# Shaping a nanobody against a Rikenella endonuclease/exonuclease/phosphatase family protein

The surface that this nanobody covers consists almost entirely of loops, where charged side chains lie among aromatic and aliphatic ones. It belongs to an endonuclease/exonuclease/phosphatase family protein from Rikenella. All structures and changes in binding described here come from computation, not measurement.

Target sequence: MASITAKCAALLLLCAGTLHHAALAENRPHQLRIMTYNVRGGMDIEGVRNYDHAADVIRQCRPDVCALQELDSMTARNGQTDALQEYARRCGMYGTFARAIEYDGGAYGIGLLSREKPDTVLRIPLPGREERRVLLVAEFPDYVFMATHLSLTEADQLTSIRMIDSVAGLYPHKAVYLAGDMNFTPDSEPCHHLRQTFVPLNDTTQCSWPADNPRDAIDYIWGYVGTGHQYRALEREVVHATSQSDHRPVFCRVRYRP

Starting nanobody: QVQLQESGGGSVQAGGSLKLSCAASGRTLSTLAVGWFRQAPGQDREFVATIDRRGSTYYADSVKGRFTISRDNAKNTGYLQMNSLKPEDTAVYYCAAVFGPGFYNKNDYTYWGQGTQVTVSS

The two are predicted to dock like this:
Amino acid sequence: MASITAKCAALLLLCAGTLHHAALAENRPHQLRIMTYNVRGGMDIEGVRNYDHAADVIRQCRPDVCALQELDSMTARNGQTDALQEYARRCGMYGTFARAIEYDGGAYGIGLLSREKPDTVLRIPLPGREERRVLLVAEFPDYVFMATHLSLTEADQLTSIRMIDSVAGLYPHKAVYLAGDMNFTPDSEPCHHLRQTFVPLNDTTQCSWPADNPRDAIDYIWGYVGTGHQYRALEREVVHATSQSDHRPVFCRVRYRP
Amino acid sequence: QVQLQESGGGSVQAGGSLKLSCAASGRTLSTLAVGWFRQAPGQDREFVATIDRRGSTYYADSVKGRFTISRDNAKNTGYLQMNSLKPEDTAVYYCAAVFGPGFYNKNDYTYWGQGTQVTVSS
Repeated sequence: MASITAKCAALLLLCAGTLHHAALAENRPHQLRIMTYNVRGGMDIEGVRNYDHAADVIRQCRPDVCALQELDSMTARNGQTDALQEYARRCGMYGTFARAIEYDGGAYGIGLLSREKPDTVLRIPLPGREERRVLLVAEFPDYVFMATHLSLTEADQLTSIRMIDSVAGLYPHKAVYLAGDMNFTPDSEPCHHLRQTFVPLNDTTQCSWPADNPRDAIDYIWGYVGTGHQYRALEREVVHATSQSDHRPVFCRVRYRP
Repeated sequence: QVQLQESGGGSVQAGGSLKLSCAASGRTLSTLAVGWFRQAPGQDREFVATIDRRGSTYYADSVKGRFTISRDNAKNTGYLQMNSLKPEDTAVYYCAAVFGPGFYNKNDYTYWGQGTQVTVSS
């Protein structure tokens, strides 16, 4: 029989191993399957509103988190349908909506599909002189995910980037991701500004819009590096979905190491 | 709230041209997609053309190469240039607008003008 000392040492080693494992779990690397998709109000290239077509594309990619843009919520034109929840139900994911504007008896904005329920959600108004915008901030146990659909106006994009940078800096202990339709191209001034504290995780040489013959890269996935975090893109793709929207989805699988 | 008013309709002989205008008030047109639809007697309203907020254009097959949709956000006005008109183009033409995406489906458009008659005689 093991001595009382050997049993106490084994228990202490198990407790130390458990505590060490818990500390490693808090700092351990993670991988995420990240997607962003401007779904054009559910309108396919033929002008038919449906939620099945884009949902099929999302399911095939099996994202852990997917940013969605151009969502109607309870508008007359979509038949008082909660479009985000229609995607959430079809994908078997949690849905979080952020209103950008009131529209057509309901709301119009962005959303997030996620495998986990967010611990907290912030909805931060962003400028957009042509159309008001919003930043959705979802905090999860191991990361923060920010989603947006930036203004078409360069000055408002630049202001929004400063606001996004400030928000990302609030989470120095977690990986911070940003995804969405940025409405800017890789060679633009807003893109240069965002690159000062974010790294693109998608391949920005691959265009996402228009879906049938892409000529511009305007949909992005980013990792925040302003507090020293490091990311590695393991897989990057502009998904070949030519008819389900006027944008192609952008997908990446990333590894984060503290 | 957006009000739309079409103008520029009238009668022309086949092969002629007309330019329709759609003046918007209440909200700036720059935040909207703008569409043109037409309705011949006894028929449903059919899609003609649309221009989105980015300036990308889409046309019904029956008008491609003959009609050009455009917008002037400074004047808060949309346009439909109609060339090489045919008797089959005879209809009431409606300007439509929507916040966010609009395409071929008339049910996606929220704001409508009163219509302007276009008559093309052979």

Numbering is sequential along each chain and follows no antibody scheme. Each round makes substitutions in the working design, the best nanobody so far, so substituted residues are always the binder's.

## Round 1: F103T+Y104W+T110I

In CDR3, Phe103 rests against target Arg40, Ile45, Glu46 and Gly47, Tyr104 touches target Glu46, and Thr110 hydrogen-bonds to target Tyr103. Replacing all three is expected to reduce affinity greatly. The variant cannot be placed reliably on the target, so the cause remains open.

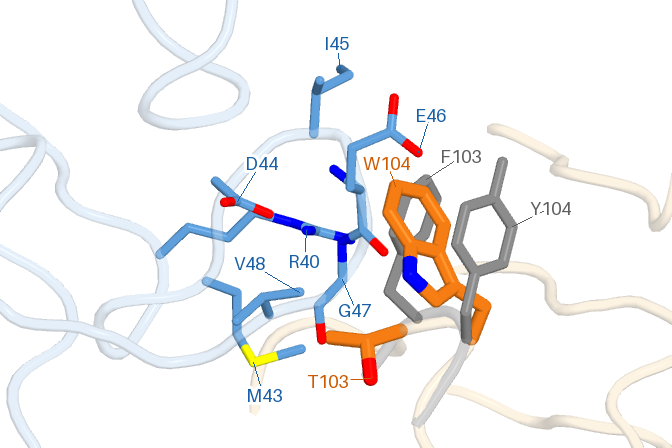
F103T+Y104W laid onto the earlier pose near target Arg40, Ile45 and Glu46, with old side chains gray, new ones orange and target residues blue. Throughout, dashed lines are the polar contacts of just the one model drawn; a bond that most other predictions lack is treated as absent in the text.

## Round 2: F103P+N107D

Proline replaces Phe103 against the target loop around Ile45, and aspartate replaces Asn107, which grazes target Arg77. The pair is inferior by the score. No dependable pose emerges, though proline may restrict CDR3 unfavorably here.

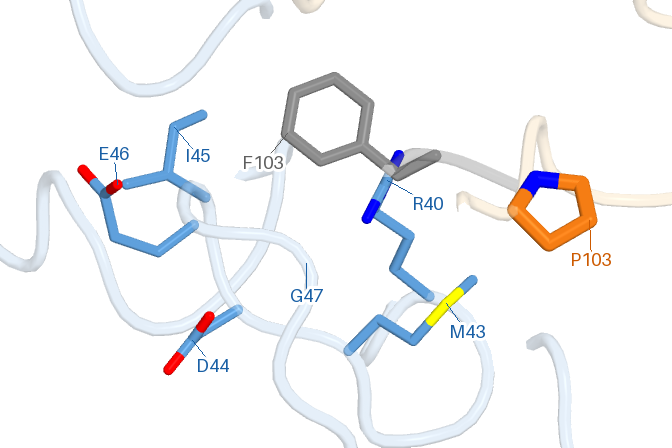
F103P beside target Arg40, Ile45, Glu46 and Gly47.

## Round 3: R54S+G100S

Arg54 in CDR2 lies against target Leu152 and Trp209 and hydrogen-bonds to target Asn183, while Gly100 in CDR3 skims target Arg77 and Tyr108. With serine at both, affinity is expected to fall sharply. The pose is uncertain. Serine plausibly lacks arginine's reach, but the two effects cannot be separated.

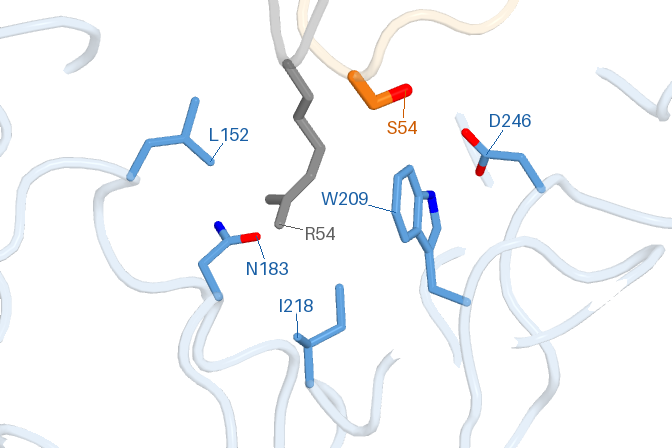
R54S among target Leu152, Asn183 and Trp209.

## Round 4: V98L+P101G+T110V

Val98 contacts target Arg77, and Thr110 bonds to target Tyr103. Pro101 sits on target Arg40 and Tyr108, its backbone hydrogen-bonded to target Arg77. The triple substitution is far inferior by the score, leaving the starting nanobody as the working design. New contacts cannot be assigned with confidence, but losing the proline ring may loosen CDR3.

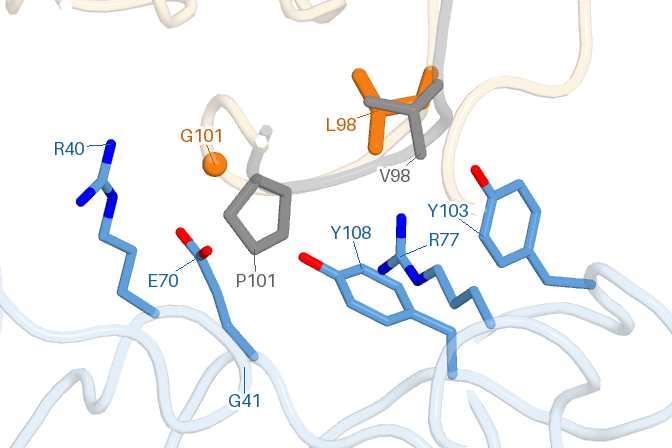
V98L+P101G near target Arg40, Arg77 and Tyr108.

## Round 5: G100V+F103G+Y104R

Gly100, at the edge of target Arg77 and Tyr108, gains a side chain. Phe103 gives up the ring lying on target Arg40 and Ile45 to Gly47, and Tyr104, beside target Glu46, becomes arginine. This combination is expected to enhance affinity greatly and becomes the working design.

The pose shifts. Val100 settles against target Tyr103 and Tyr108, while Arg104 forms a salt bridge with target Glu46 and hydrogen-bonds to the target backbone at Glu46 and Gly47. Gly103 makes little contact, so phenylalanine is dispensable in this setting. Elsewhere, binder Arg27 gains a bond to the backbone of target Glu130, and binder Phe99 loses its backbone bonds to the target. The new packing and charge pairing probably outweigh the losses, although no substitution can be credited alone.

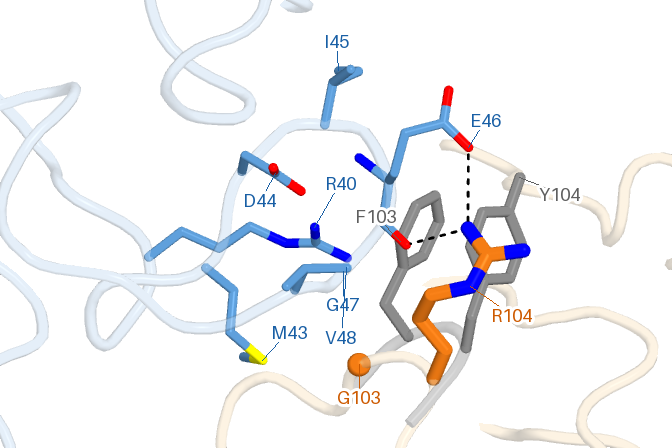
F103G+Y104R beside target Arg40, Glu46 and Gly47.

## Round 6: D52E+R104D

Asp52 in CDR2, near the like-charged target Asp246, is lengthened, and Arg104, paired with target Glu46, has its charge reversed. A large reduction in affinity is expected. Glu52 finds a salt bridge with target Arg40, but Asp104 holds only target Gly47. Confronting target Glu46 with another acid likely costs more than the new bridge returns.

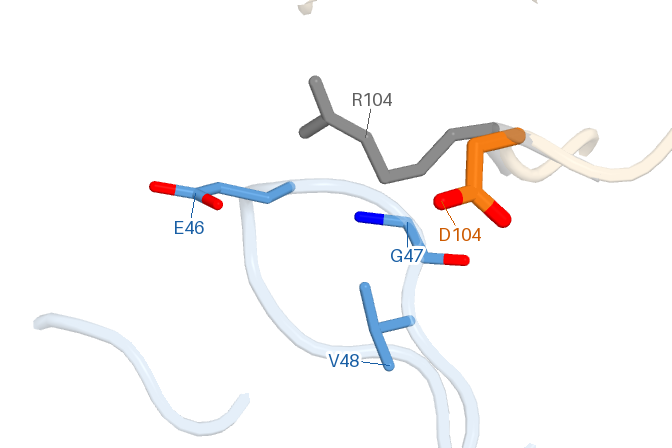
R104D beside target Glu46, Gly47 and Val48.

## Round 7: S56A+T110D

Ser56 in CDR2 rests on target Trp209, and Thr110 now only brushes target Tyr103. The variant is superior by the score, and both substitutions are carried forward. Ala56 keeps the tryptophan contact, and Asp110 presses against and hydrogen-bonds to target Tyr103, despite nearby target Asp104. Binder Arg54 also gains a salt bridge with target Asp216. Either new polar interaction could account for the gain.

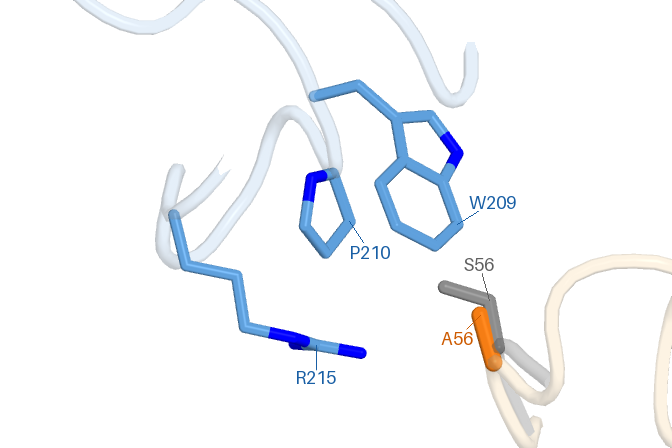
S56A near target Trp209, Pro210 and Arg215.

## Round 8: F99Y+R104N+D108W

Phe99 contacts target Ile101 and Tyr103, and Arg104 pairs with target Glu46. Asp108 bridges to target Arg49 and bonds through its backbone to target Arg77. Their replacement is expected to reduce affinity. Tyr99 retains only target Tyr103, Asn104 keeps a bond to the backbone of target Glu46, and Trp108 spreads over target Gly41, Met43, Arg49 and Arg77. Broader packing apparently fails to repay the lost salt bridges.

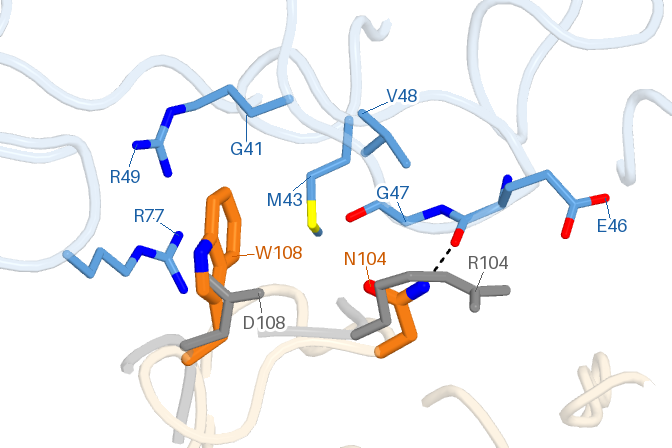
R104N+D108W near target Met43, Glu46, Arg49 and Arg77.

## Round 9: Y59D+D108S

Aspartate replaces Tyr59 of CDR2, which just reaches target Glu46, and serine replaces Asp108, the partner of target Arg49. By the score, the result is far inferior. Asp59 has no lasting contact, and Ser108 lies against target Met43 and Gly47 without a salt bridge. Binder Arg54 also loses its bridge to target Asp216, suggesting a disturbance across the interface.

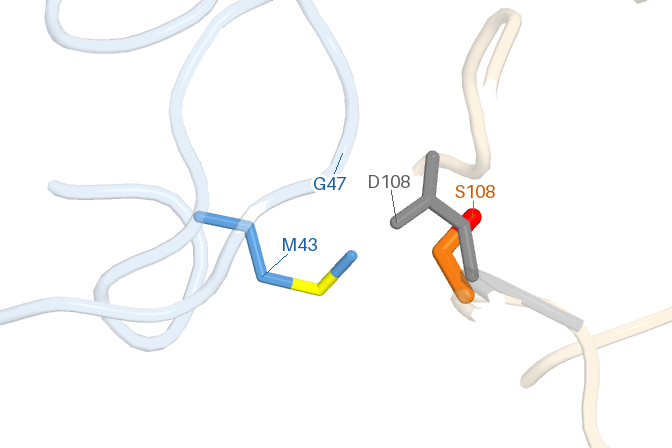
D108S near target Met43 and Gly47, with the old binder laid onto the new pose.

## Round 10: P101L+D110T

Pro101 now rests on target Glu70 and Tyr108 and still bonds to target Arg77, while Asp110 bonds to target Tyr103. Affinity is expected to drop when both change. Leu101 touches a wider patch, including target Arg40 and Met43, but lacks the backbone bond, and Thr110 scarcely reaches the tyrosine. The missing hydrogen bonds may matter more than the added surface.

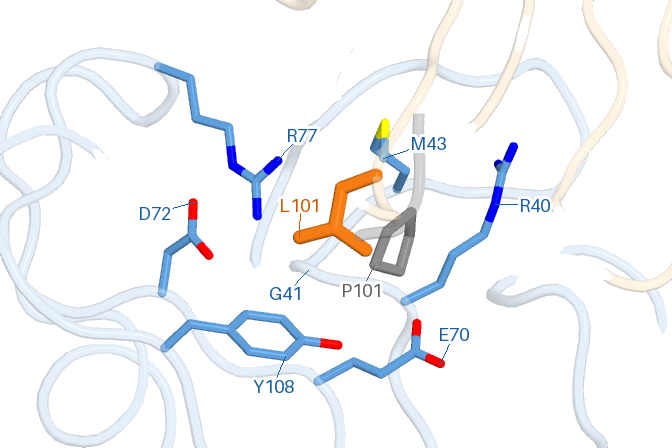
P101L among target Arg40, Met43, Glu70 and Arg77.

## Round 11: A56F+G102E

Two small residues grow: Ala56, on target Trp209, and Gly102, whose backbone bonds to target Arg40. This is expected to reduce affinity severely. Phe56 finds no stable partner, and Glu102 only skirts target Arg40 and Asp246. One or both sites probably cannot accommodate the larger side chain.

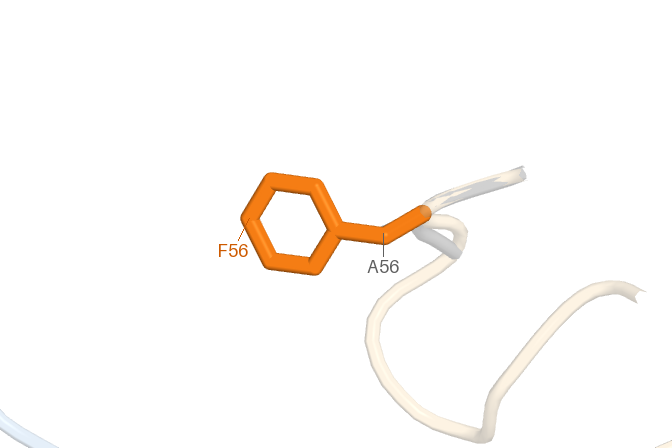
A56F with the old binder laid onto the new pose and no target residue near enough to draw.

## Round 12: V100P+R104N

Proline replaces Val100, which lies against target Tyr103 and Tyr108, and asparagine replaces Arg104 opposite target Glu46. The score places this variant below the working design. Pro100 exchanges the tyrosine contacts for a backbone bond to target Arg77, and Asn104 bonds only to the backbone of target Glu46. These bonds seem a poor trade for hydrophobic packing and a salt bridge.

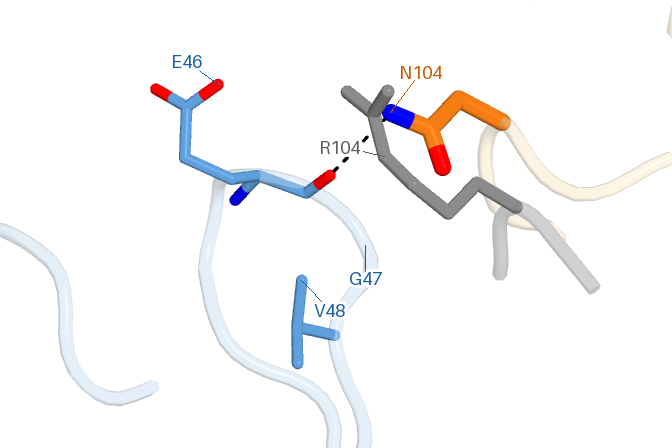
R104N beside target Glu46, Gly47 and Val48.

## Round 13: V100W+G102F+R104Y

Aromatic residues replace Val100 on the target tyrosines, Gly102 at target Arg40 and Arg104 at target Glu46. The variant is far inferior by the score and has no trustworthy pose. Crowding and loss of the positive charge are plausible causes, though no contacts are available to support either.

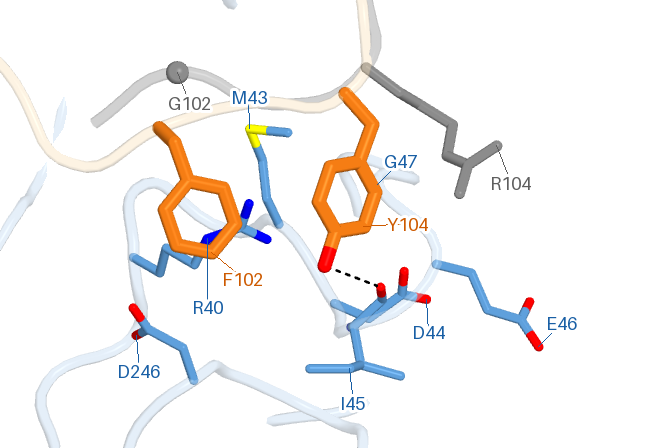
G102F+R104Y near target Arg40, Glu46 and Asp246.

## Round 14: P101V+N107T

Valine replaces Pro101, which contacts target Glu70, Arg77 and Tyr108, and threonine replaces Asn107, marginally in touch with target Arg77. Affinity is expected to be much reduced. Val101 lies on target Arg40 and Met43 without the backbone bond, and Thr107 has no persistent contact. Every variant lacking Pro101 has fared worse, suggesting that its ring shapes the loop, although it has never been changed alone.

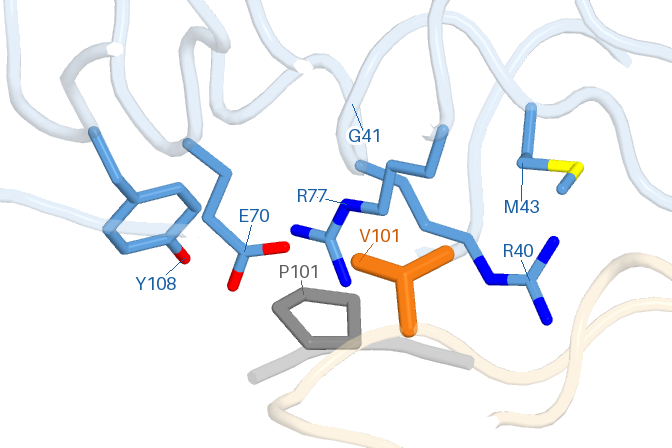
P101V among target Arg40, Met43, Glu70 and Arg77.

## Round 15: V98A+F99I

Val98, which only grazes target Tyr103, and Phe99, which rests on target Ile101 and Tyr103, both become smaller. The pair is expected to enhance affinity and enters the working design. Ala98 has no regular contact, and Ile99 just reaches target Glu131. Binder Arg54 regains target Leu152, but binder Pro101 leaves target Tyr108 and binder Gly102 loses its bond to target Arg40. The contacts do not explain the improvement.

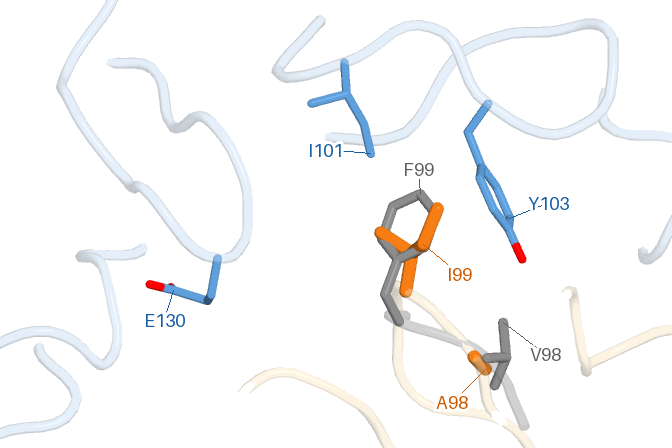
V98A+F99I near target Ile101, Tyr103 and Glu130.

## Round 16: T28P+G102P

Proline replaces both Thr28 in CDR1, which has no consistent target contact, and Gly102, now lightly touching target Arg40, Met43 and Arg77. The variant is superior by the score and is kept. Contacts at both positions are unchanged and offer no explanation, though proline may stiffen the loops in a shape suited to binding.

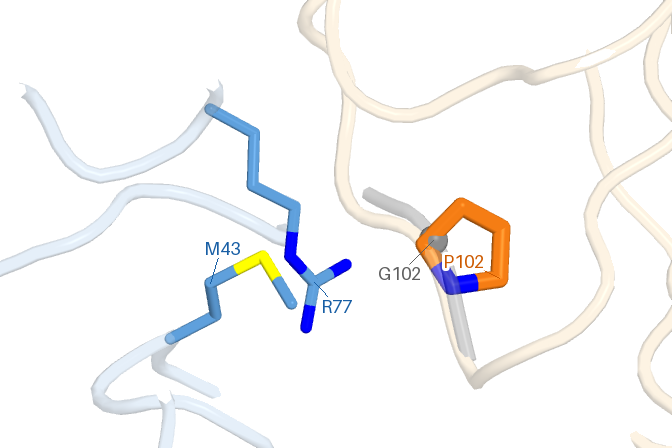
G102P beside target Met43 and Arg77.

## The final design and what the target favors

The best design is that of round 16, carrying T28P+S56A+V98A+F99I+G100V+G102P+F103G+Y104R+T110D. It is far superior to the start by the score, and its interface is predicted with confidence.

Final sequence: QVQLQESGGGSVQAGGSLKLSCAASGRPLSTLAVGWFRQAPGQDREFVATIDRRGATYYADSVKGRFTISRDNAKNTGYLQMNSLKPEDTAVYYCAAAIVPPGRNKNDYDYWGQGTQVTVSS

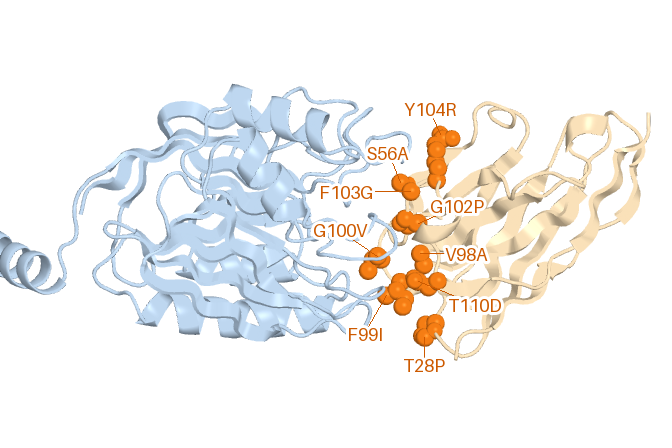
The final complex, with the target pale blue, the binder pale orange and side chains that differ from the start as orange spheres.

Because substitutions always come in groups, preferences at single positions are inferences. In CDR2, the predictions favor long, positive side chains: binder Arg53 pairs with target Glu131, and binder Arg54 lies along target Leu152, Trp209 and Ile218 while bonding to target Asn183 and Asp216. A small residue at binder position 56 suits target Trp209.

In CDR3, they favor complementary charge, with binder Arg104 facing target Glu46 and binder Asp108 facing target Arg49 and Arg77. Binder Val100 supplies a compact hydrophobic group for target Tyr103 and Tyr108, binder Pro101 holds its backbone toward target Arg77, and binder Asp110 offers target Tyr103 a hydrogen-bond acceptor. Aromatic rings are unnecessary at binder positions 99 and 103 in this setting. The predictions disfavor binders that shorten Arg54, replace Pro101, remove or reverse the charge of Arg104, neutralize Asp108, or place large side chains at positions 56, 100 or 102.